Scientist: The target is a MutT/nudix family phosphohydrolase: MSNTFFTAGTHFGHRSILSMCRRPFESIEEHDQALTDNWNSVVGPDDTVWHLGDFAYRCSPQRTREIFGELNGVKHLVTGNHDFKNETRKLPWASPTELTEVNLGGQIYVLCHYGLRSWRNMRRGSIQLFGHSHGRLPDTSQCIDVGVDNFDYRPVSLPKFVRA

The starting nanobody is: EVQLVESGGGLVQPGGSLRLSCAASGFTDKYPYMSWVRQAPGKGLEWVSYIIPLVGFTNYADSVKGRFTISRDNSKNTLYLQMNSLRAEDTASYYCARGSLYVPGLSVWGQGTLVTVSS

Where do they meet?

Colleague: Numbering sequentially along each chain, the binder's Tyr31, Val55 and Leu101 gather around target loop residue Phe151, while its Tyr33 and Tyr50 lie against target Pro159. Binder Phe57 and Asn59 reach the target's strands. All structures and binding effects here are computed, not measured.

Scientist: Would Y50W with Y102S mature affinity?

Colleague: No, predicted affinity erodes. Originally, Tyr50 in CDR2 meets target Pro159, and Tyr102 in CDR3 meets target Val42 and Arg154. With one enlarged and the other shrunk, the binder has no reliable placement, and neither edit can be singled out.

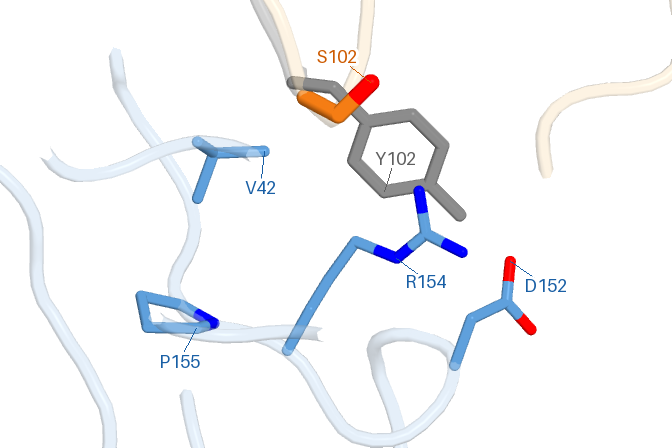
Y102S, with the old side chain gray, the new one orange, and target Val42, Asp152, Arg154 and Pro155 blue. Dashes in these pictures mark polar contacts in a single prediction; only those that persist from model to model count as bonds in the text.

Scientist: Would switching to Y33R with Y102H improve our hit?

Colleague: No, it's a predicted setback. The tyrosines against target Pro159, Val42 and Arg154 give way to more polar side chains, which may pack less well. The new contacts are uncertain.

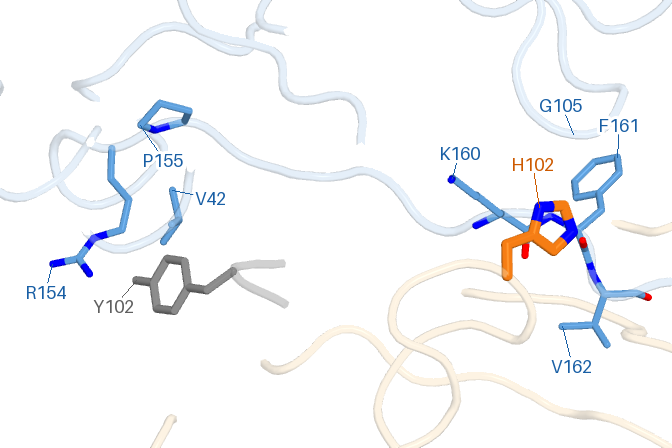
Y102H, overlaid on the earlier pose, with target Val42, Arg154 and Pro155.

Scientist: How do F57N and N59I alter recognition?

Colleague: Modelled recognition worsens. CDR2 gives up a ring against target Ile127, Ser141, Gln142 and Ile144, and isoleucine cannot reproduce Asn59's hydrogen bond to target Gln107. Either loss could matter, but no dependable arrangement emerges.

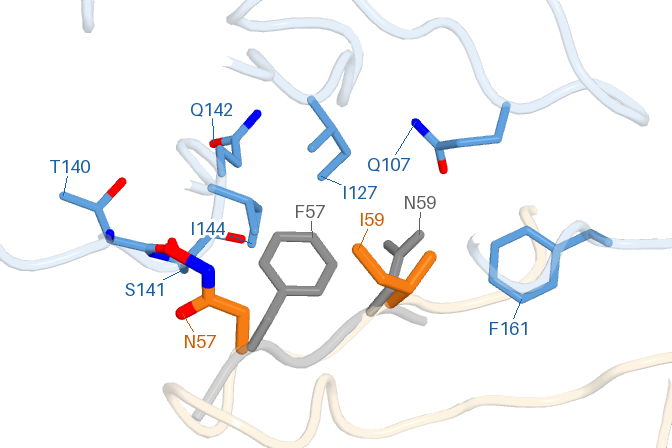
F57N and N59I with target Gln107, Ile127 and Ile144.

Scientist: With I52R, V55Y and Y102I, would binding get stronger?

Colleague: No, it is expected to weaken. Binder Ile52 grazes target Ile144, Leu158 and Pro159, a greasy setting that probably suits arginine poorly. But Val55, against target Asp139 and Phe151, and Tyr102 change too, and the resulting geometry is unclear.

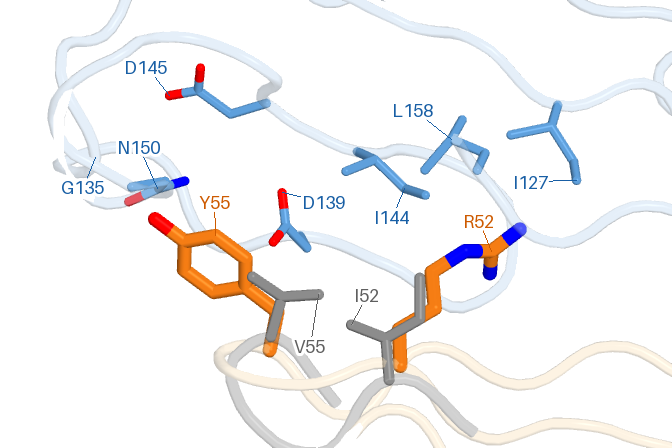
I52R and V55Y, overlaid on the earlier pose, with target Asp139, Ile144 and Leu158.

Scientist: If we make P32Q, Y102L and V103Q, do we lose affinity?

Colleague: No, we gain predicted affinity, and this design becomes the current lead. Leu102 meets target Phe151, whereas tyrosine met Val42 and Arg154. Gln103 newly brushes target Val42 and Ser157, and position 32 still has no lasting contact. Binder Leu101 trades target Val156 for Leu158, while Val55 and Phe57 lose target Phe151 and Ile144, respectively. Leucine against an aromatic ring plausibly helps, but the gain belongs to the combination.

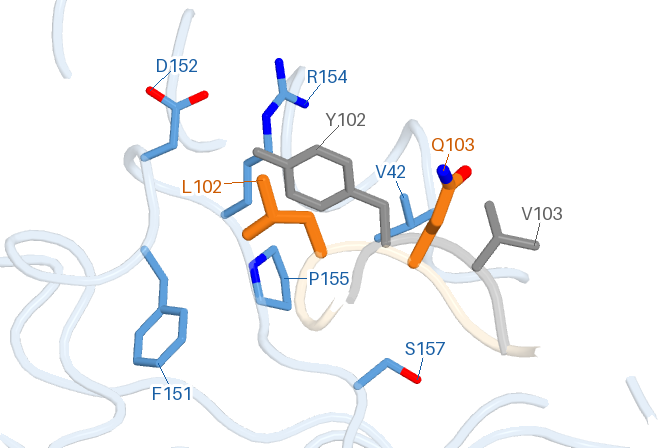
Y102L and V103Q with target Val42, Phe151, Arg154 and Ser157.

Scientist: Would Y31T with Y33E count as affinity-maturing?

Colleague: No, computed affinity erodes sharply. These CDR1 tyrosines cover target Phe151, Asp152 and Pro159. Small threonine and charged glutamate probably cannot replace their broad faces, and the binder finds no convincing position.

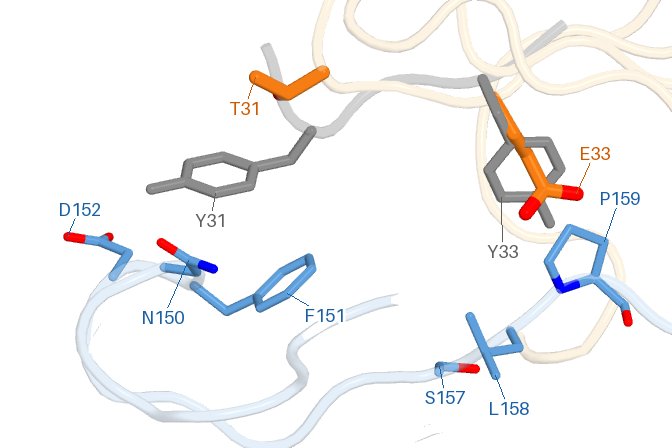
Y31T and Y33E, overlaid on the earlier pose, with target Phe151, Asp152 and Pro159.

Scientist: Would Y31N with L54F improve on the current lead?

Colleague: No, the prediction is a setback. Asn31 hydrogen-bonds to target Asp152, but binder positions 31, 54 and 102 all lose target Phe151. Binder Lys30 gains a salt bridge to that aspartate, and Phe57 and Leu101 regain target Ile144 and Val156. Apparently these gains don't repay uncovering Phe151.

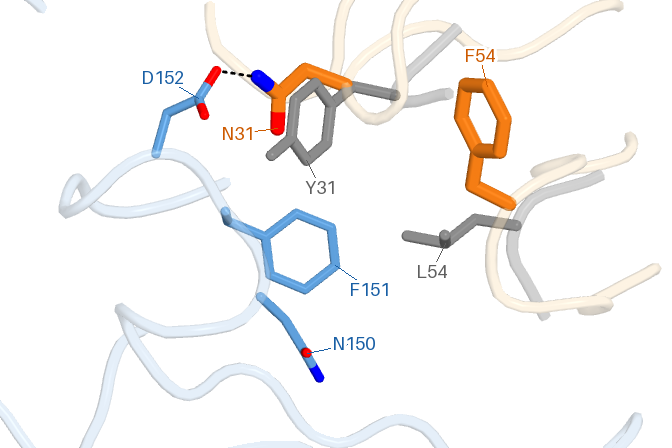
Y31N and L54F with target Asn150, Phe151 and Asp152.

Scientist: What do L102Y and Q103T do to recognition?

Colleague: Predicted recognition is essentially unchanged, so the current lead stays. Tyr102 exchanges leucine's packing against target Phe151 for a hydrogen bond to its backbone, and meets target Val42, Arg154 and Val156. Thr103 loses glutamine's light contacts, and binder Pro104 leaves target Phe5. With other small shifts, the trades seem to balance, suggesting leucine isn't essential here.

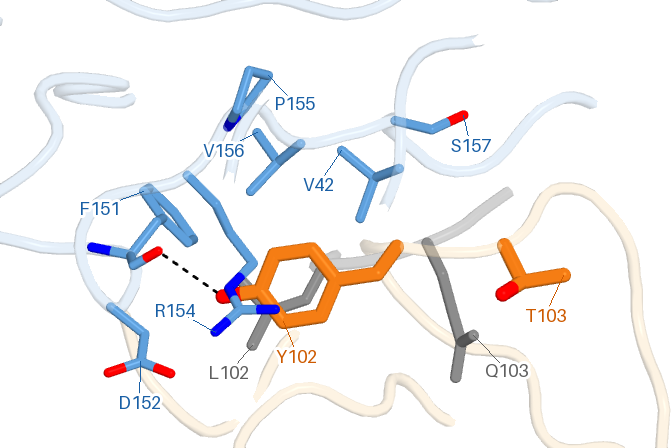
L102Y and Q103T with target Val42, Phe151, Arg154 and Val156.

Scientist: If the binder carried Y33L, S100F and L106F, would it bind more strongly?

Colleague: No, modelled binding weakens greatly, with no trustworthy placement. The ring against target Pro159 goes, and bulky groups replace Ser100, which skims target Ser157, and Leu106, which has no stable contact. Lost packing or a crowded CDR3 could be responsible.

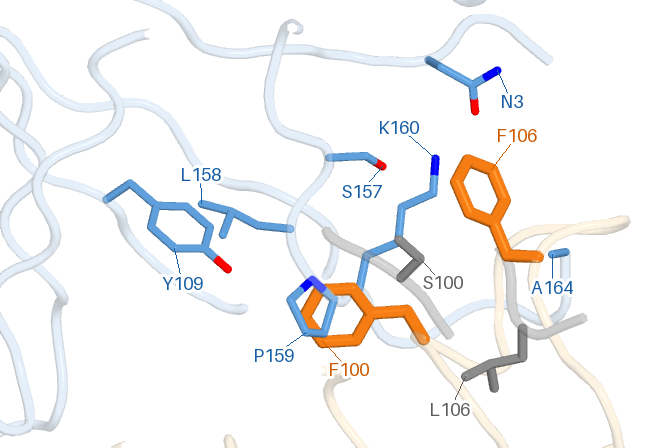
S100F and L106F, overlaid on the earlier pose, with target Asn3, Ser157 and Pro159.

Scientist: Do Y31I and L106F cost us affinity?

Colleague: No, predicted affinity is roughly kept, and the current lead stands. Like tyrosine, Ile31 lies against target Phe151 and Asp152, so a hydrophobic substitute may suffice. Position 106 stays off the target. The binder shifts, bringing its Val55 onto target Asn150 and Phe151 but losing contacts that include the hydrogen bond to target Gln107.

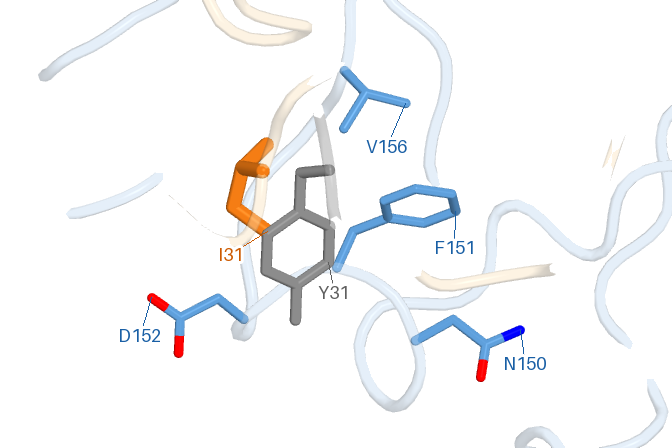
Y31I with target Asn150, Phe151 and Asp152.

Scientist: Would Y33R with G105D mature affinity?

Colleague: No, expected affinity drops steeply, and the bound arrangement is unresolved. Arginine replaces the ring against target Pro159. Binder Gly105 has no persistent contact, though aspartate there might restrict CDR3's shape.

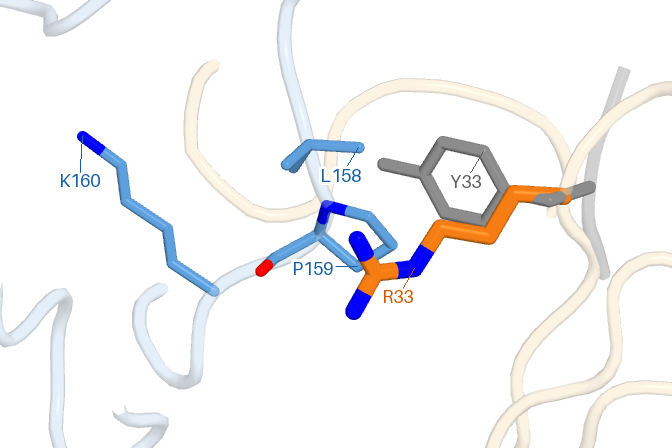
Y33R, overlaid on the earlier pose, with target Leu158, Pro159 and Lys160.

Scientist: Would swapping to V55F with N59T give a better hit?

Colleague: Yes, it's a predicted improvement and becomes the current lead. Phe55 keeps valine's contacts with target Asp139 and Ile144 and also reaches Phe151. Thr59 only grazes target Gln107, losing the hydrogen bond. The larger hydrophobic surface plausibly outweighs that loss, though the edits aren't separated.

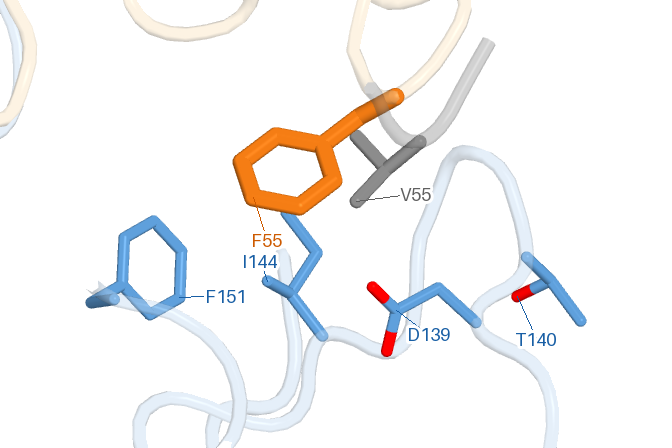
V55F with target Asp139, Ile144 and Phe151.

Scientist: How does recognition respond to I52P and T59N?

Colleague: It worsens greatly in the prediction. Binder Ile52 rests against target Pro159 in the current lead, and proline may distort CDR2. That seems likelier than harm from restoring asparagine, which bonds to target Gln107 in earlier designs, but the new structure is too uncertain to tell.

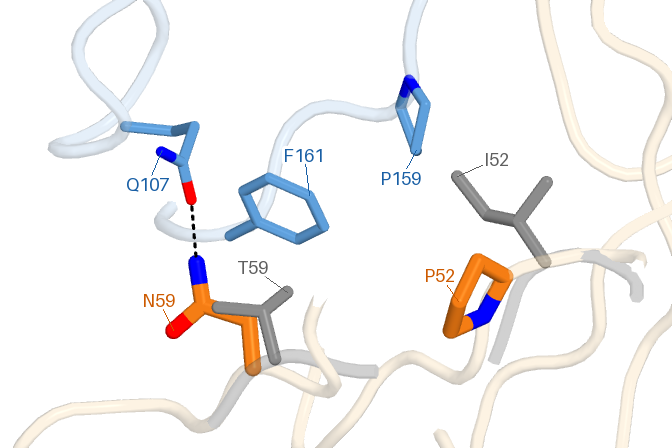
T59N and I52P with target Gln107, Pro159 and Phe161.

Scientist: Would F57L with T59N strengthen binding?

Colleague: Yes, computed binding gets stronger, making this the current lead. Leu57 keeps phenylalanine's contact with target Ile127 and adds Gln107, to which Asn59 again hydrogen-bonds. Binder Phe55 also gains target Leu158. The smaller leucine may fit these strands better alongside asparagine, but the credit is shared.

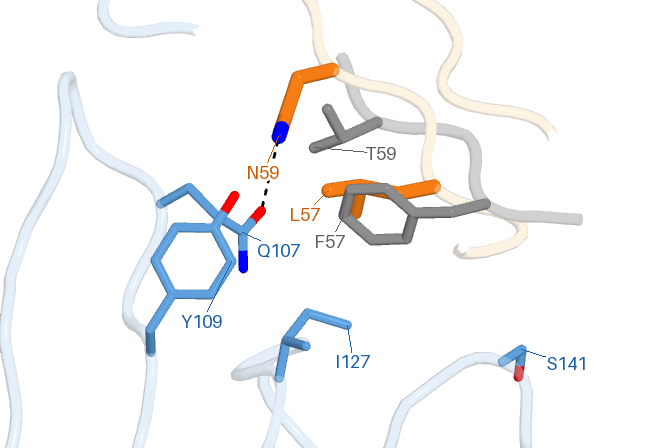
F57L and T59N with target Gln107, Tyr109 and Ile127.

Scientist: If we make Y33L and N59W, do we lose affinity?

Colleague: Yes, predicted affinity falls a long way, with no credible docked position. Leucine lacks tyrosine's flat face for target Pro159, and tryptophan may be too bulky to replace asparagine at target Gln107.

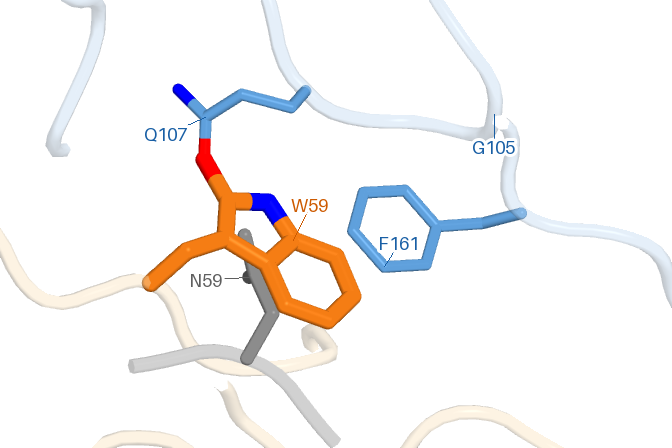
N59W with target Gly105, Gln107 and Phe161.

Scientist: Would N59Y with S100Y be an affinity-maturing step?

Colleague: No, modelled affinity erodes severely. Tyr59 leans against target Gln107 and hydrogen-bonds to the backbone of target Gly105 instead. Tyr100, like serine, only brushes target Ser157. These contacts don't explain so large a drop.

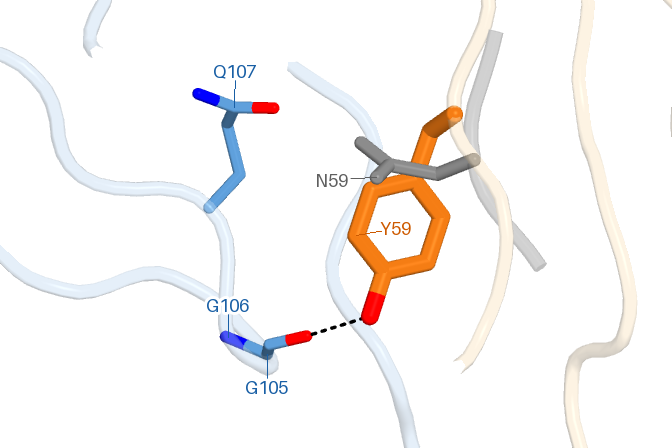
N59Y with target Gly105, Gly106 and Gln107.

Scientist: Which design is best overall?

Colleague: The one carrying P32Q, V55F, F57L, Y102L and V103Q, with Asn59 restored. It is predicted to bind far better than the start, with a confidently modelled interface.

Its sequence is: EVQLVESGGGLVQPGGSLRLSCAASGFTDKYQYMSWVRQAPGKGLEWVSYIIPLFGLTNYADSVKGRFTISRDNSKNTLYLQMNSLRAEDTASYYCARGSLLQPGLSVWGQGTLVTVSS

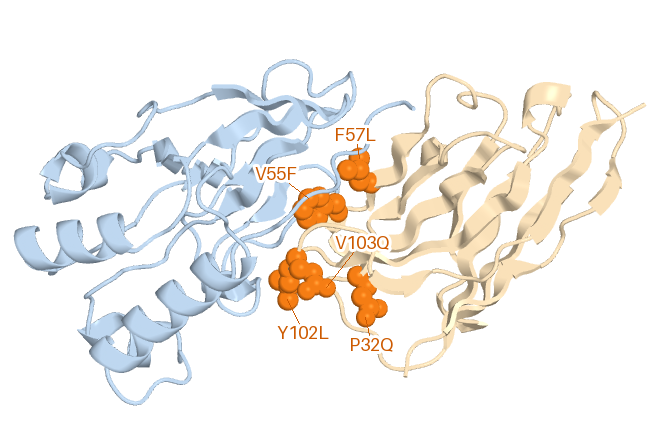
The final complex, with the target pale blue, the binder pale orange, and side chains that differ from the start as orange spheres.

Scientist: So what does this target want from a binder?

Colleague: The predictions favor hydrophobic cover for target Phe151, supplied by binder Tyr31, Leu54, Leu101 and Leu102, with a backbone hydrogen bond between Leu101 and target Ser157. Isoleucine at 31 and tyrosine at 102 appear tolerable. Target Pro159 and Phe161 are served by the binder's aromatic Tyr33, Trp47 and Tyr50, together with Ile52.

Toward the strands, the favored combination is phenylalanine at binder position 55 for target Ile144 and Leu158, leucine at 57 for target Ile127 and Gln107, and asparagine at 59 to hydrogen-bond with that glutamine.

The predictions argue against replacing binder Tyr33, and against small polar residues at 31, arginine or proline at 52, and bulky aromatics at 59 or 100. Each warning is an inference from combined edits, with the most repeated support for keeping Tyr33.